Mutating a nanobody against an archaeal HTH arsR-type domain-containing protein

The target, an HTH arsR-type domain-containing protein from Archaea: MEEETNLVKFFGDNPFVRILDSLIDNIGEDYSKKEIQELAGISKASLFSHWAKLEGLNLVKVTRVFGKTKLFTLNTKSQLIKDILKFEARMIEETIPKETISVKA

The starting nanobody, numbered sequentially like the target: QVQLQESGGGLVQAGGSLRLSCAASGITLGSQGVAWYRQTPGKQRERIAIISLSGKLRYVDSVKGRFTISRDDAKNTMYLQMNSLIPEDTAVYYCNLKWLPGADFQNFWGRGTQVTVSS

The two are predicted to dock like this:
């Protein structure tokens, strides 16, 4: 979590980007808000202050409920999420040393 | 067609070790995310170990220090090394692949392998 990702490099190091980046890095898994806070390496206050935006942009969805605890996952059906994933893939192609990229391509 | 095949399960004495393997076919593991889950009868499937898309390792507290997830891209296989096994580790173990070749995410699961730890 301490090393900058491509999303953080491009959009800046702030709690909203860290949350999104952590959910993408752990795509296909669901987590409580507390777990997402830990994954993103941010304070509880930062998570709460940014959570409404994540929900309002339809970037996350609820998957399961255990008593009072909701689990959330990245909303991979959202077109905005799909466009973010395409953008990140392009950044990998353009910012990673060519030796690494050519092995993939 | 993508297939995940677990192997290496079986009966082991408490304190022993097992190494689970999950071979992938129809897909290259590459820089995809991988995970191991386990399930006991009457309980929900539990996530126990993950290699994230960026290669970060995460473990549930109950297995930290005893289990190690790894992958061998040349063999297109992921592994779970399980040491210091205890009876509470008895479960069906499933491998899981997070496949994201672009923007179209898919989740793939193996059929599971039984691990039984006797006291």
């Amino acid at each position: 979590m301490e090393e900058e990702t491509n999303l953080v490099k491009f959009f800046g190091d702030n709690p909203f980007v860290r949350i999104l980046d952590s959910l993408i890095d752990n795509i296909g898994e669901d987590y409580s808000k507390k777990e997402i806070q830990e994954l993103a390496g941010i304070s509880k206050a930062s998570l709460f202050s940014h959570w409404a935006k994540l929900e309002g942009l339809n970037l996350v969805k609820v998957t399961r409920v255990f008593g009072k605890t909701k689990l959330f996952t990245l909303n991979t059906k959202s077109q905005l999420i799909k466009d973010i994933l395409k953008f990140e893939a392009r950044m990998i192609e353009e910012t990673i040393p060519k030796e690494t990229i050519s092995v993939k391509a | 067609q993508v297939q995940l095949q677990e192997s290496g399960g079986g009966l082991v004495q408490a304190g022993g070790s097992l190494r689970l393997s999950c071979a992938a076919s129809g897909i290259t593991l590459g820089s995809q995310g991988v995970a191991w889950y386990r399930q006991t009868p009457g309980k929900q499937r539990e996530r126990i170990a993950i290699i994230s898309l960026s290669g970060k390792l995460r473990y549930v507290d109950s297995v930290k220090g005893r289990f190690t997830i790894s992958r061998d891209d040349a063999k297109n296989t992921m592994y779970l090394q399980m040491n210091s096994l205890i009876p509470e580790d008895t479960a069906v173990y499933y491998c899981n692949l997070k496949w994201l070749p672009g923007a179209d995410f898919q989740n793939f699961w193996g059929r599971g392998t039984q691990v039984t730890v006797s006291s």

All structures and binding effects described here are computed predictions that have not been tested experimentally.

The first mutant was Leu29Ile/Leu53Arg. The nanobody's Leu29, in CDR1, had no lasting contact with the target, while Leu53, in CDR2, lay against the target's Asp25 and Ile27 and hydrogen-bonded to Asp25 through its backbone. The mutant was predicted to bind more tightly and became the working design. Arg53 kept those backbone bonds, traded packing on Ile27 for packing and a backbone hydrogen bond at Ile24, and formed a salt bridge with Glu88. Ile29 remained out of contact, so a long, positive side chain reaching an acidic partner is the likelier explanation, although neither mutation was tried alone.

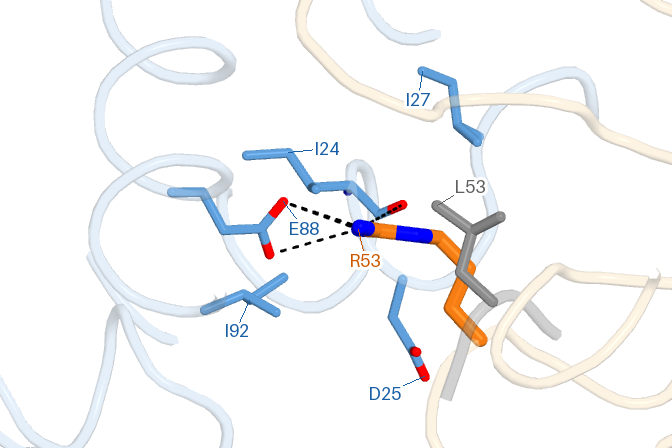
Leu53Arg near the target's Ile24, Asp25, Ile27 and Glu88, with the old side chain gray, the new one orange and target residues blue. The close-ups each come from a single predicted structure, whose polar contacts are dashed; the text counts only contacts that most of the models share.

Ile50Arg/Arg53Lys changed CDR2 where Ile50 rested on the target's Glu29 and Arg53 engaged Ile24, Asp25 and Glu88. Predicted binding was greatly reduced. Arg50 still touched Glu29 and added a hydrogen bond to Asn26, but Lys53 held only Asp25. Lysine keeps the charge yet lacks arginine's broad guanidinium group, which may be needed to span Ile24 and Glu88.

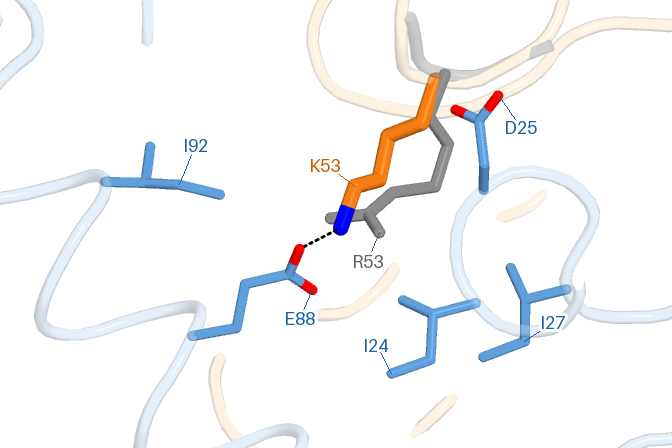
Arg53Lys with the target's Ile24, Asp25, Ile27 and Glu88.

In Ser54Ile/Ala103Pro, the CDR2 serine had hydrogen-bonded to the target's Asp25 through both side chain and backbone, and the CDR3 alanine had sat against Leu85 and Lys86. The pair was predicted to be very harmful. Ile54, having no hydroxyl, lost the side-chain bond, and Pro103 touched Lys82 instead of Leu85. The neighboring Arg53 also lost part of its hold on Ile24 and Asp25, suggesting that the disturbance spread along CDR2.

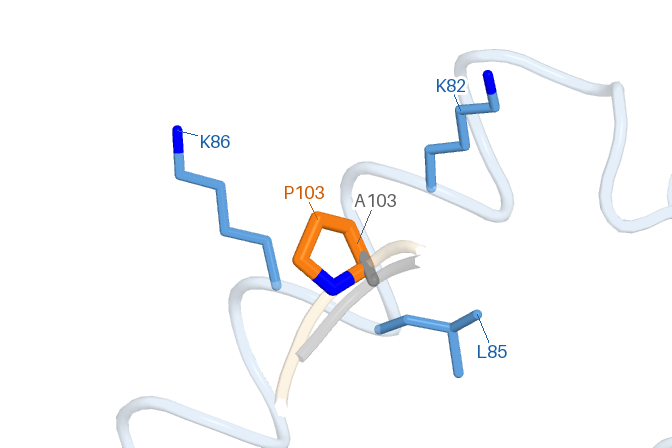
Ala103Pro beside the target's Lys82, Leu85 and Lys86.

Ser52Phe/Arg53Leu replaced a CDR2 serine that hydrogen-bonded to the target's Asp25, along with the arginine that reached Glu88. This mutant was expected to bind far more weakly, and it could not be placed reliably on the target. Leucine had been accommodated at position 53 in the starting nanobody, so suspicion falls on Phe52, a bulky ring with no hydrogen bond to offer a carboxylate.

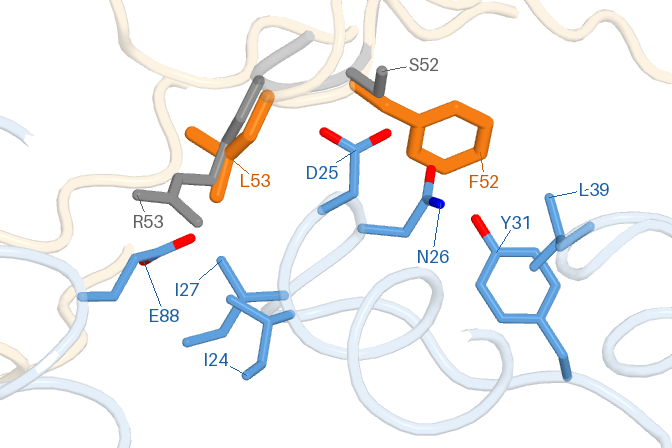
Ser52Phe/Arg53Leu laid onto the earlier pose, near the target's Ile24, Asp25, Asn26 and Glu88.

Ser52Pro/Ser54Ile/Phe105Trp removed both serines bonded to the target's Asp25 and enlarged the CDR3 ring that lay on Ile27 and Gly28. Predicted binding fell sharply, and the modeled arrangement was too uncertain to interpret. Leaving Asp25 without either hydroxyl is a plausible cause, and the tryptophan cannot be judged separately.

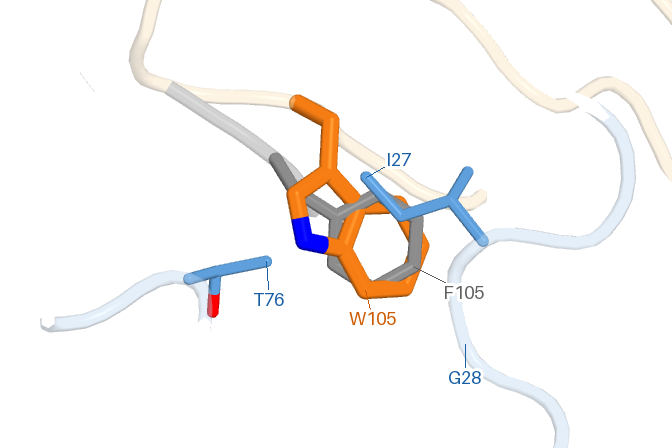
Phe105Trp with the target's Ile27, Gly28 and Thr76.

Next came Arg58Trp/Gly102Ser/Phe105Tyr. Arg58 in CDR2 had leaned on the target's Leu39, Gly102 in CDR3 had grazed Leu85 and Ala89, and Phe105 had covered Ile27 and Gly28. The mutant was predicted to bind more weakly. Ser102 and Tyr105 made much the same contacts as their predecessors, while Trp58 lay against Glu35 and Glu38, hydrogen-bonding to the latter. The nanobody shifted, and its Arg47 and Ile50 came away from the target's Glu29. New contacts, including a salt bridge from Arg47 to Glu35, apparently did not compensate.

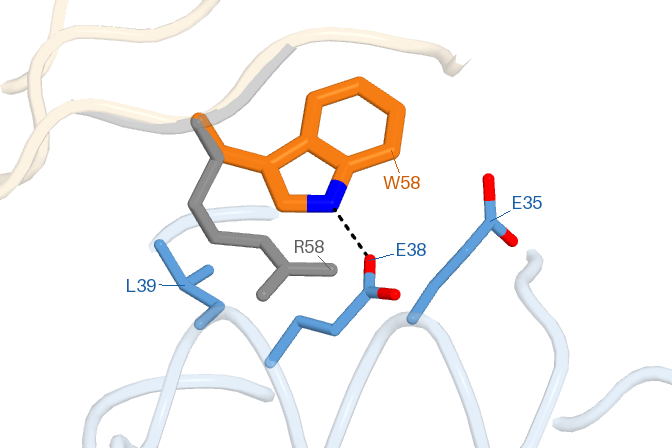
Arg58Trp near the target's Glu35, Glu38 and Leu39, with the old nanobody laid onto the new pose.

Trp99Tyr/Asp104Glu/Phe105Leu was confined to CDR3. Trp99 and Asp104 had no persistent contacts, and Phe105 lay on the target's Ile27 and Gly28. Predicted binding was improved, and all three mutations entered the working design. Tyr99 stayed clear of the target, Glu104 just brushed Lys82, and Leu105 touched only Ile27. Some packing was even lost, between the nanobody's Arg53 and the target's Ile24 and between its Lys98 and the target's Glu29. The contacts do not explain the gain, though they show that an aromatic ring is dispensable at position 105.

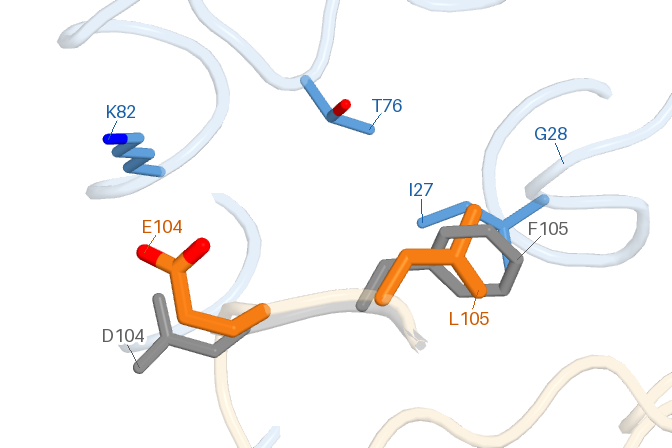
Asp104Glu/Phe105Leu with the target's Ile27, Gly28, Thr76 and Lys82.

Ser54Lys/Gly102Asp put charges in place of a serine bonded to the target's Asp25 and a glycine that skimmed Leu85. The combination was predicted to be harmful. Lys54 kept the backbone bond and gained a salt bridge with Asp21 but lost the side-chain hydrogen bond to Asp25, while Asp102 only grazed Lys86. The new ion pair may have been a poor exchange for the serine's close polar contact.

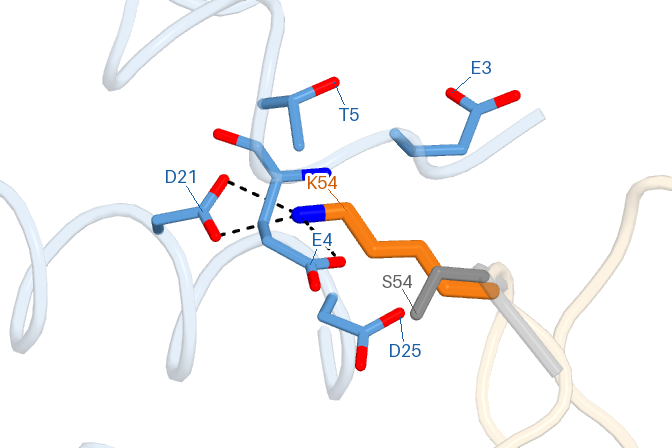
Ser54Lys near the target's Glu3, Glu4, Thr5, Asp21 and Asp25.

Lys98Tyr/Ala103Gln altered a CDR3 lysine that lay on the target's Gly28 and paired with Glu29, plus the alanine against Leu85 and Lys86. Much weaker binding was predicted. Tyr98 touched Ile27 instead, and Gln103 hardly reached Lys82 and Lys86. The nanobody moved, with its Arg53 picking up the target's Thr5 and Asp21 while its framework lost bonds to Asp30 and Arg64. Removing a positive partner of Glu29 probably contributed, and glutamine may fit poorly where alanine had sat closely.

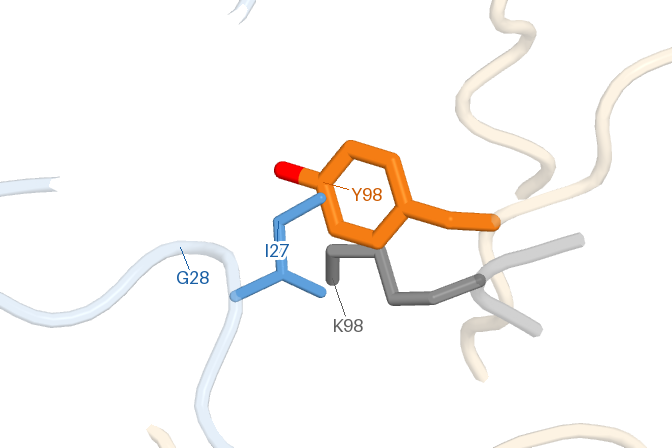
Lys98Tyr by the target's Ile27 and Gly28, with the old nanobody laid onto the new pose.

In Ser54Gly/Leu100Met/Leu105Phe, the serine had bonded to the target's Asp25, both CDR3 leucines had touched Ile27, and Leu100 had also met Leu85. The modeled binding was greatly reduced. Met100 preserved the leucine's contacts and Phe105 regained Gly28, but Gly54 kept only the backbone bond. The nanobody's Arg53 no longer packed against Asp25, and its Arg58 lost a salt bridge with Glu38. Since glycine adds no bulk, the missing hydroxyl is a reasonable suspect.

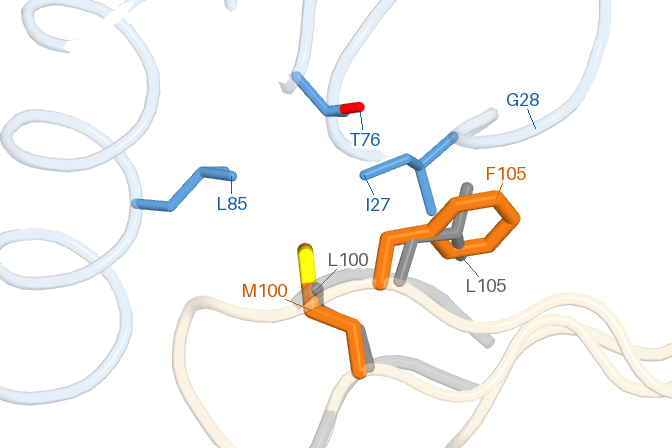
Leu100Met/Leu105Phe with the target's Ile27, Gly28, Thr76 and Leu85.

Ser52Thr/Arg53Phe changed a serine bonded to the target's Asp25 and the arginine linking Ile24, Asp25 and Glu88. It was predicted to bind far more weakly. Thr52 retained the serine's contacts, but Phe53 touched only Ile27, giving up even the backbone bonds to Asp25. The nanobody slid, separating its Leu100 from Ile27 and its Arg58 from Glu38. A neutral ring seems unable to take over the arginine's polar role.

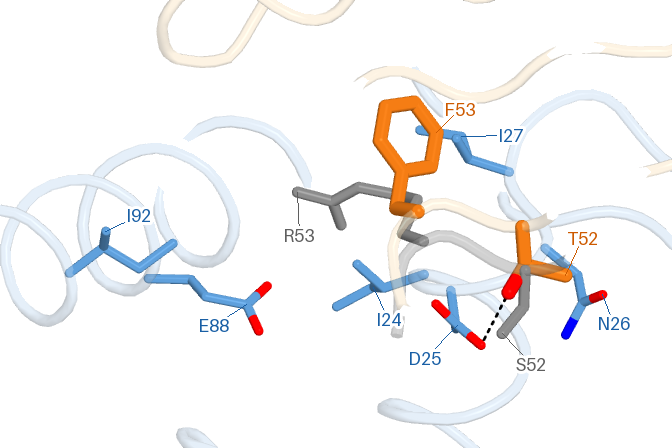
Ser52Thr/Arg53Phe among the target's Ile24, Asp25, Ile27 and Glu88.

Arg53Asn/Ser54Val/Leu100Gly affected two CDR2 residues holding the target's Asp25 and the leucine lying across Ile27 and Leu85. These mutations were predicted to be severely harmful, and no dependable complex emerged. Asparagine is short and uncharged, valine has no hydroxyl, and glycine offers no side chain for packing, so any of them could be responsible.

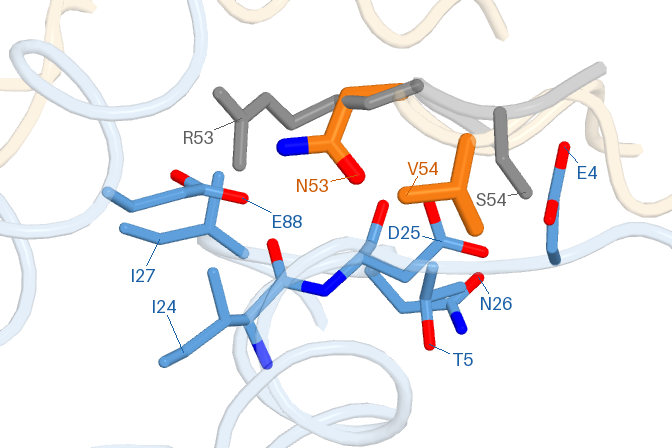
Arg53Asn/Ser54Val laid onto the earlier pose, near the target's Ile24, Asp25, Ile27 and Glu88.

Ser31Gly/Pro101Val changed one residue in CDR1 and one in CDR3, neither in regular contact with the target. The pair was predicted to be helpful and was carried into the working design. The new residues made no sustained contact either, so the interface offers no explanation. Both mutations loosen backbone constraints and might let the loops settle more favorably, but that is conjecture.

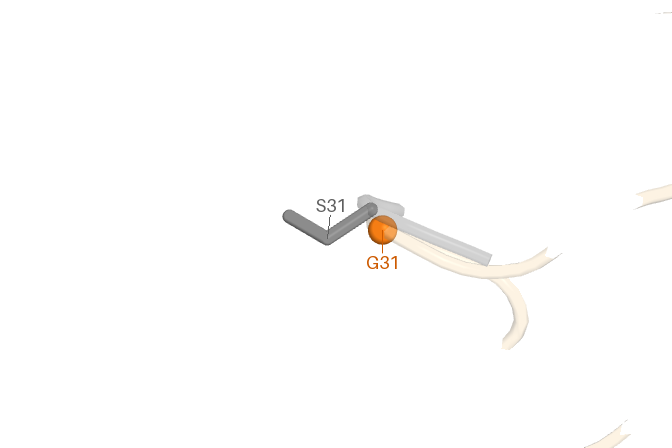
Ser31Gly, with no target residue close enough to be drawn.

Gly55Val/Lys56Phe lay in CDR2, where Gly55 had no stable contact and Lys56 only brushed the target's Glu3, Thr5 and Asp25. Predicted binding dropped steeply, and the nanobody's position became uncertain. Such light contacts hardly account for this. Glycine may permit a turn that positions the preceding residues, and phenylalanine removes a positive charge near an acidic surface.

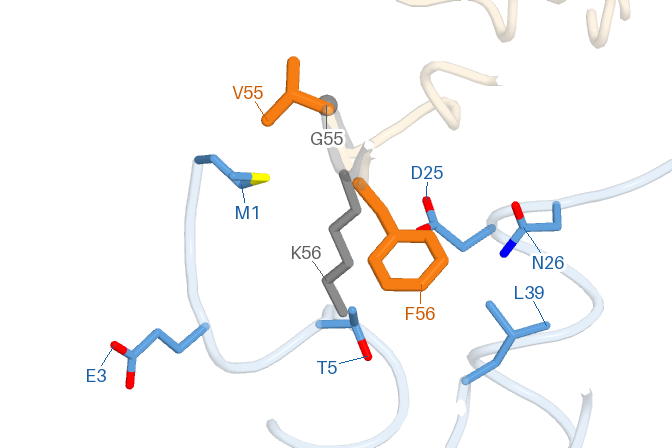
Gly55Val/Lys56Phe laid onto the earlier pose, near the target's Glu3, Thr5, Asp25 and Asn26.

Arg53Val/Ser54Thr put beta-branched residues in place of the arginine paired with the target's Glu88 and the adjacent serine bonded to Asp25. The mutant was expected to bind much more weakly and yielded no trustworthy arrangement. Threonine retains a hydroxyl, but valine cannot form the salt bridge, and branching close to the backbone may distort this loop.

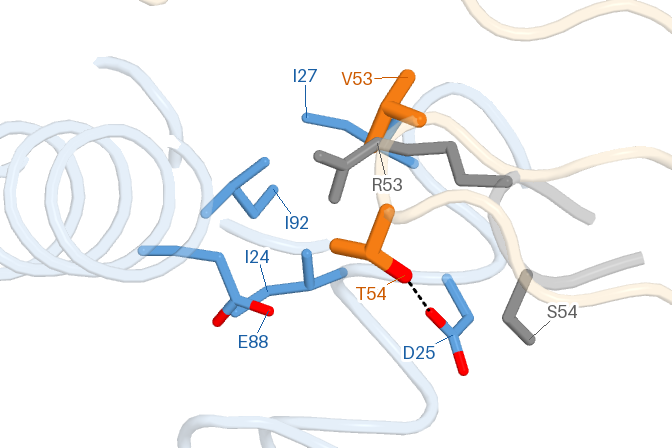
Arg53Val/Ser54Thr with the target's Ile24, Asp25, Ile27 and Glu88.

Ser52His/Ser54Trp exchanged both serines at the target's Asp25 for rings. Predicted binding was strongly reduced. His52 still hydrogen-bonded to Asp25, but the nanobody adopted a different pose, with Trp54 against Ile24, Leu85, Glu88, Ala89 and Ile92. The large ring probably could not fit the serine's place, and its extensive new packing did not appear to repay the rearrangement.

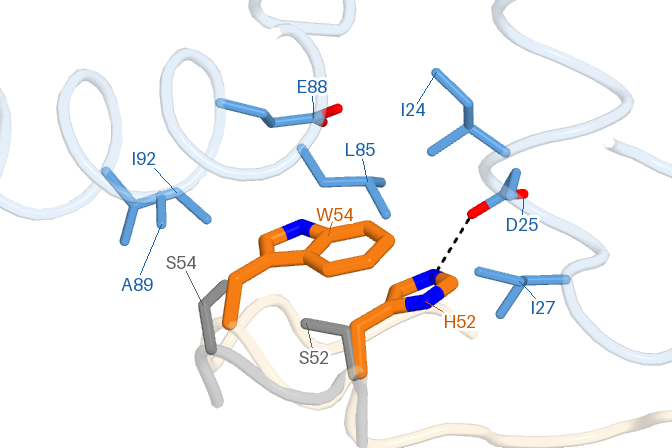
Ser52His/Ser54Trp near the target's Ile24, Asp25, Leu85, Glu88 and Ile92, with the old nanobody laid onto the new pose.

The best design was the working design carrying Leu29Ile/Ser31Gly/Leu53Arg/Trp99Tyr/Pro101Val/Asp104Glu/Phe105Leu. It was predicted to bind far more tightly than the starting nanobody, with a confidently modeled interface.

Its sequence: QVQLQESGGGLVQAGGSLRLSCAASGITIGGQGVAWYRQTPGKQRERIAIISRSGKLRYVDSVKGRFTISRDDAKNTMYLQMNSLIPEDTAVYYCNLKYLVGAELQNFWGRGTQVTVSS

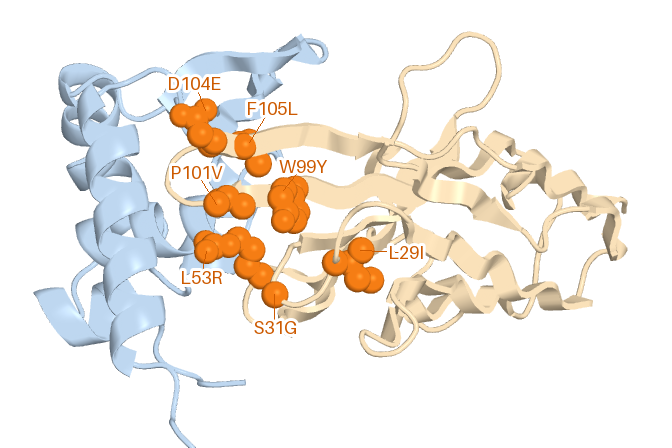
The final complex, with the target pale blue, the nanobody pale orange and side chains that differ from the start as orange spheres.

The predictions favored a binder that met the target's acidic Asp25 to Asp30 stretch with precisely placed polar groups. At Asp25, that meant small hydroxyl side chains at nanobody positions 52 and 54, flanking an Arg53 that also reached Ile24 and Glu88. At Glu29, it meant positive charges from Lys98 and framework Arg47, supported by a hydrogen bond from Tyr37 and packing from Ile50. Arg47 also paired with the target's Asp30, and Arg58 with Glu38. On the hydrophobic side, the nanobody's Leu100 and Leu105 covered Ile27, while Leu100 and the small Ala103 met Leu85.

The predictions disfavored replacing residues 52 through 56, especially with bulky or nonpolar side chains, and new contacts that came with a displaced pose. Improvements instead came with arginine at position 53 and with changes at the edge of the interface or outside it in CDR1 and CDR3. Because every mutant combined several mutations, these preferences for individual positions remain inferences.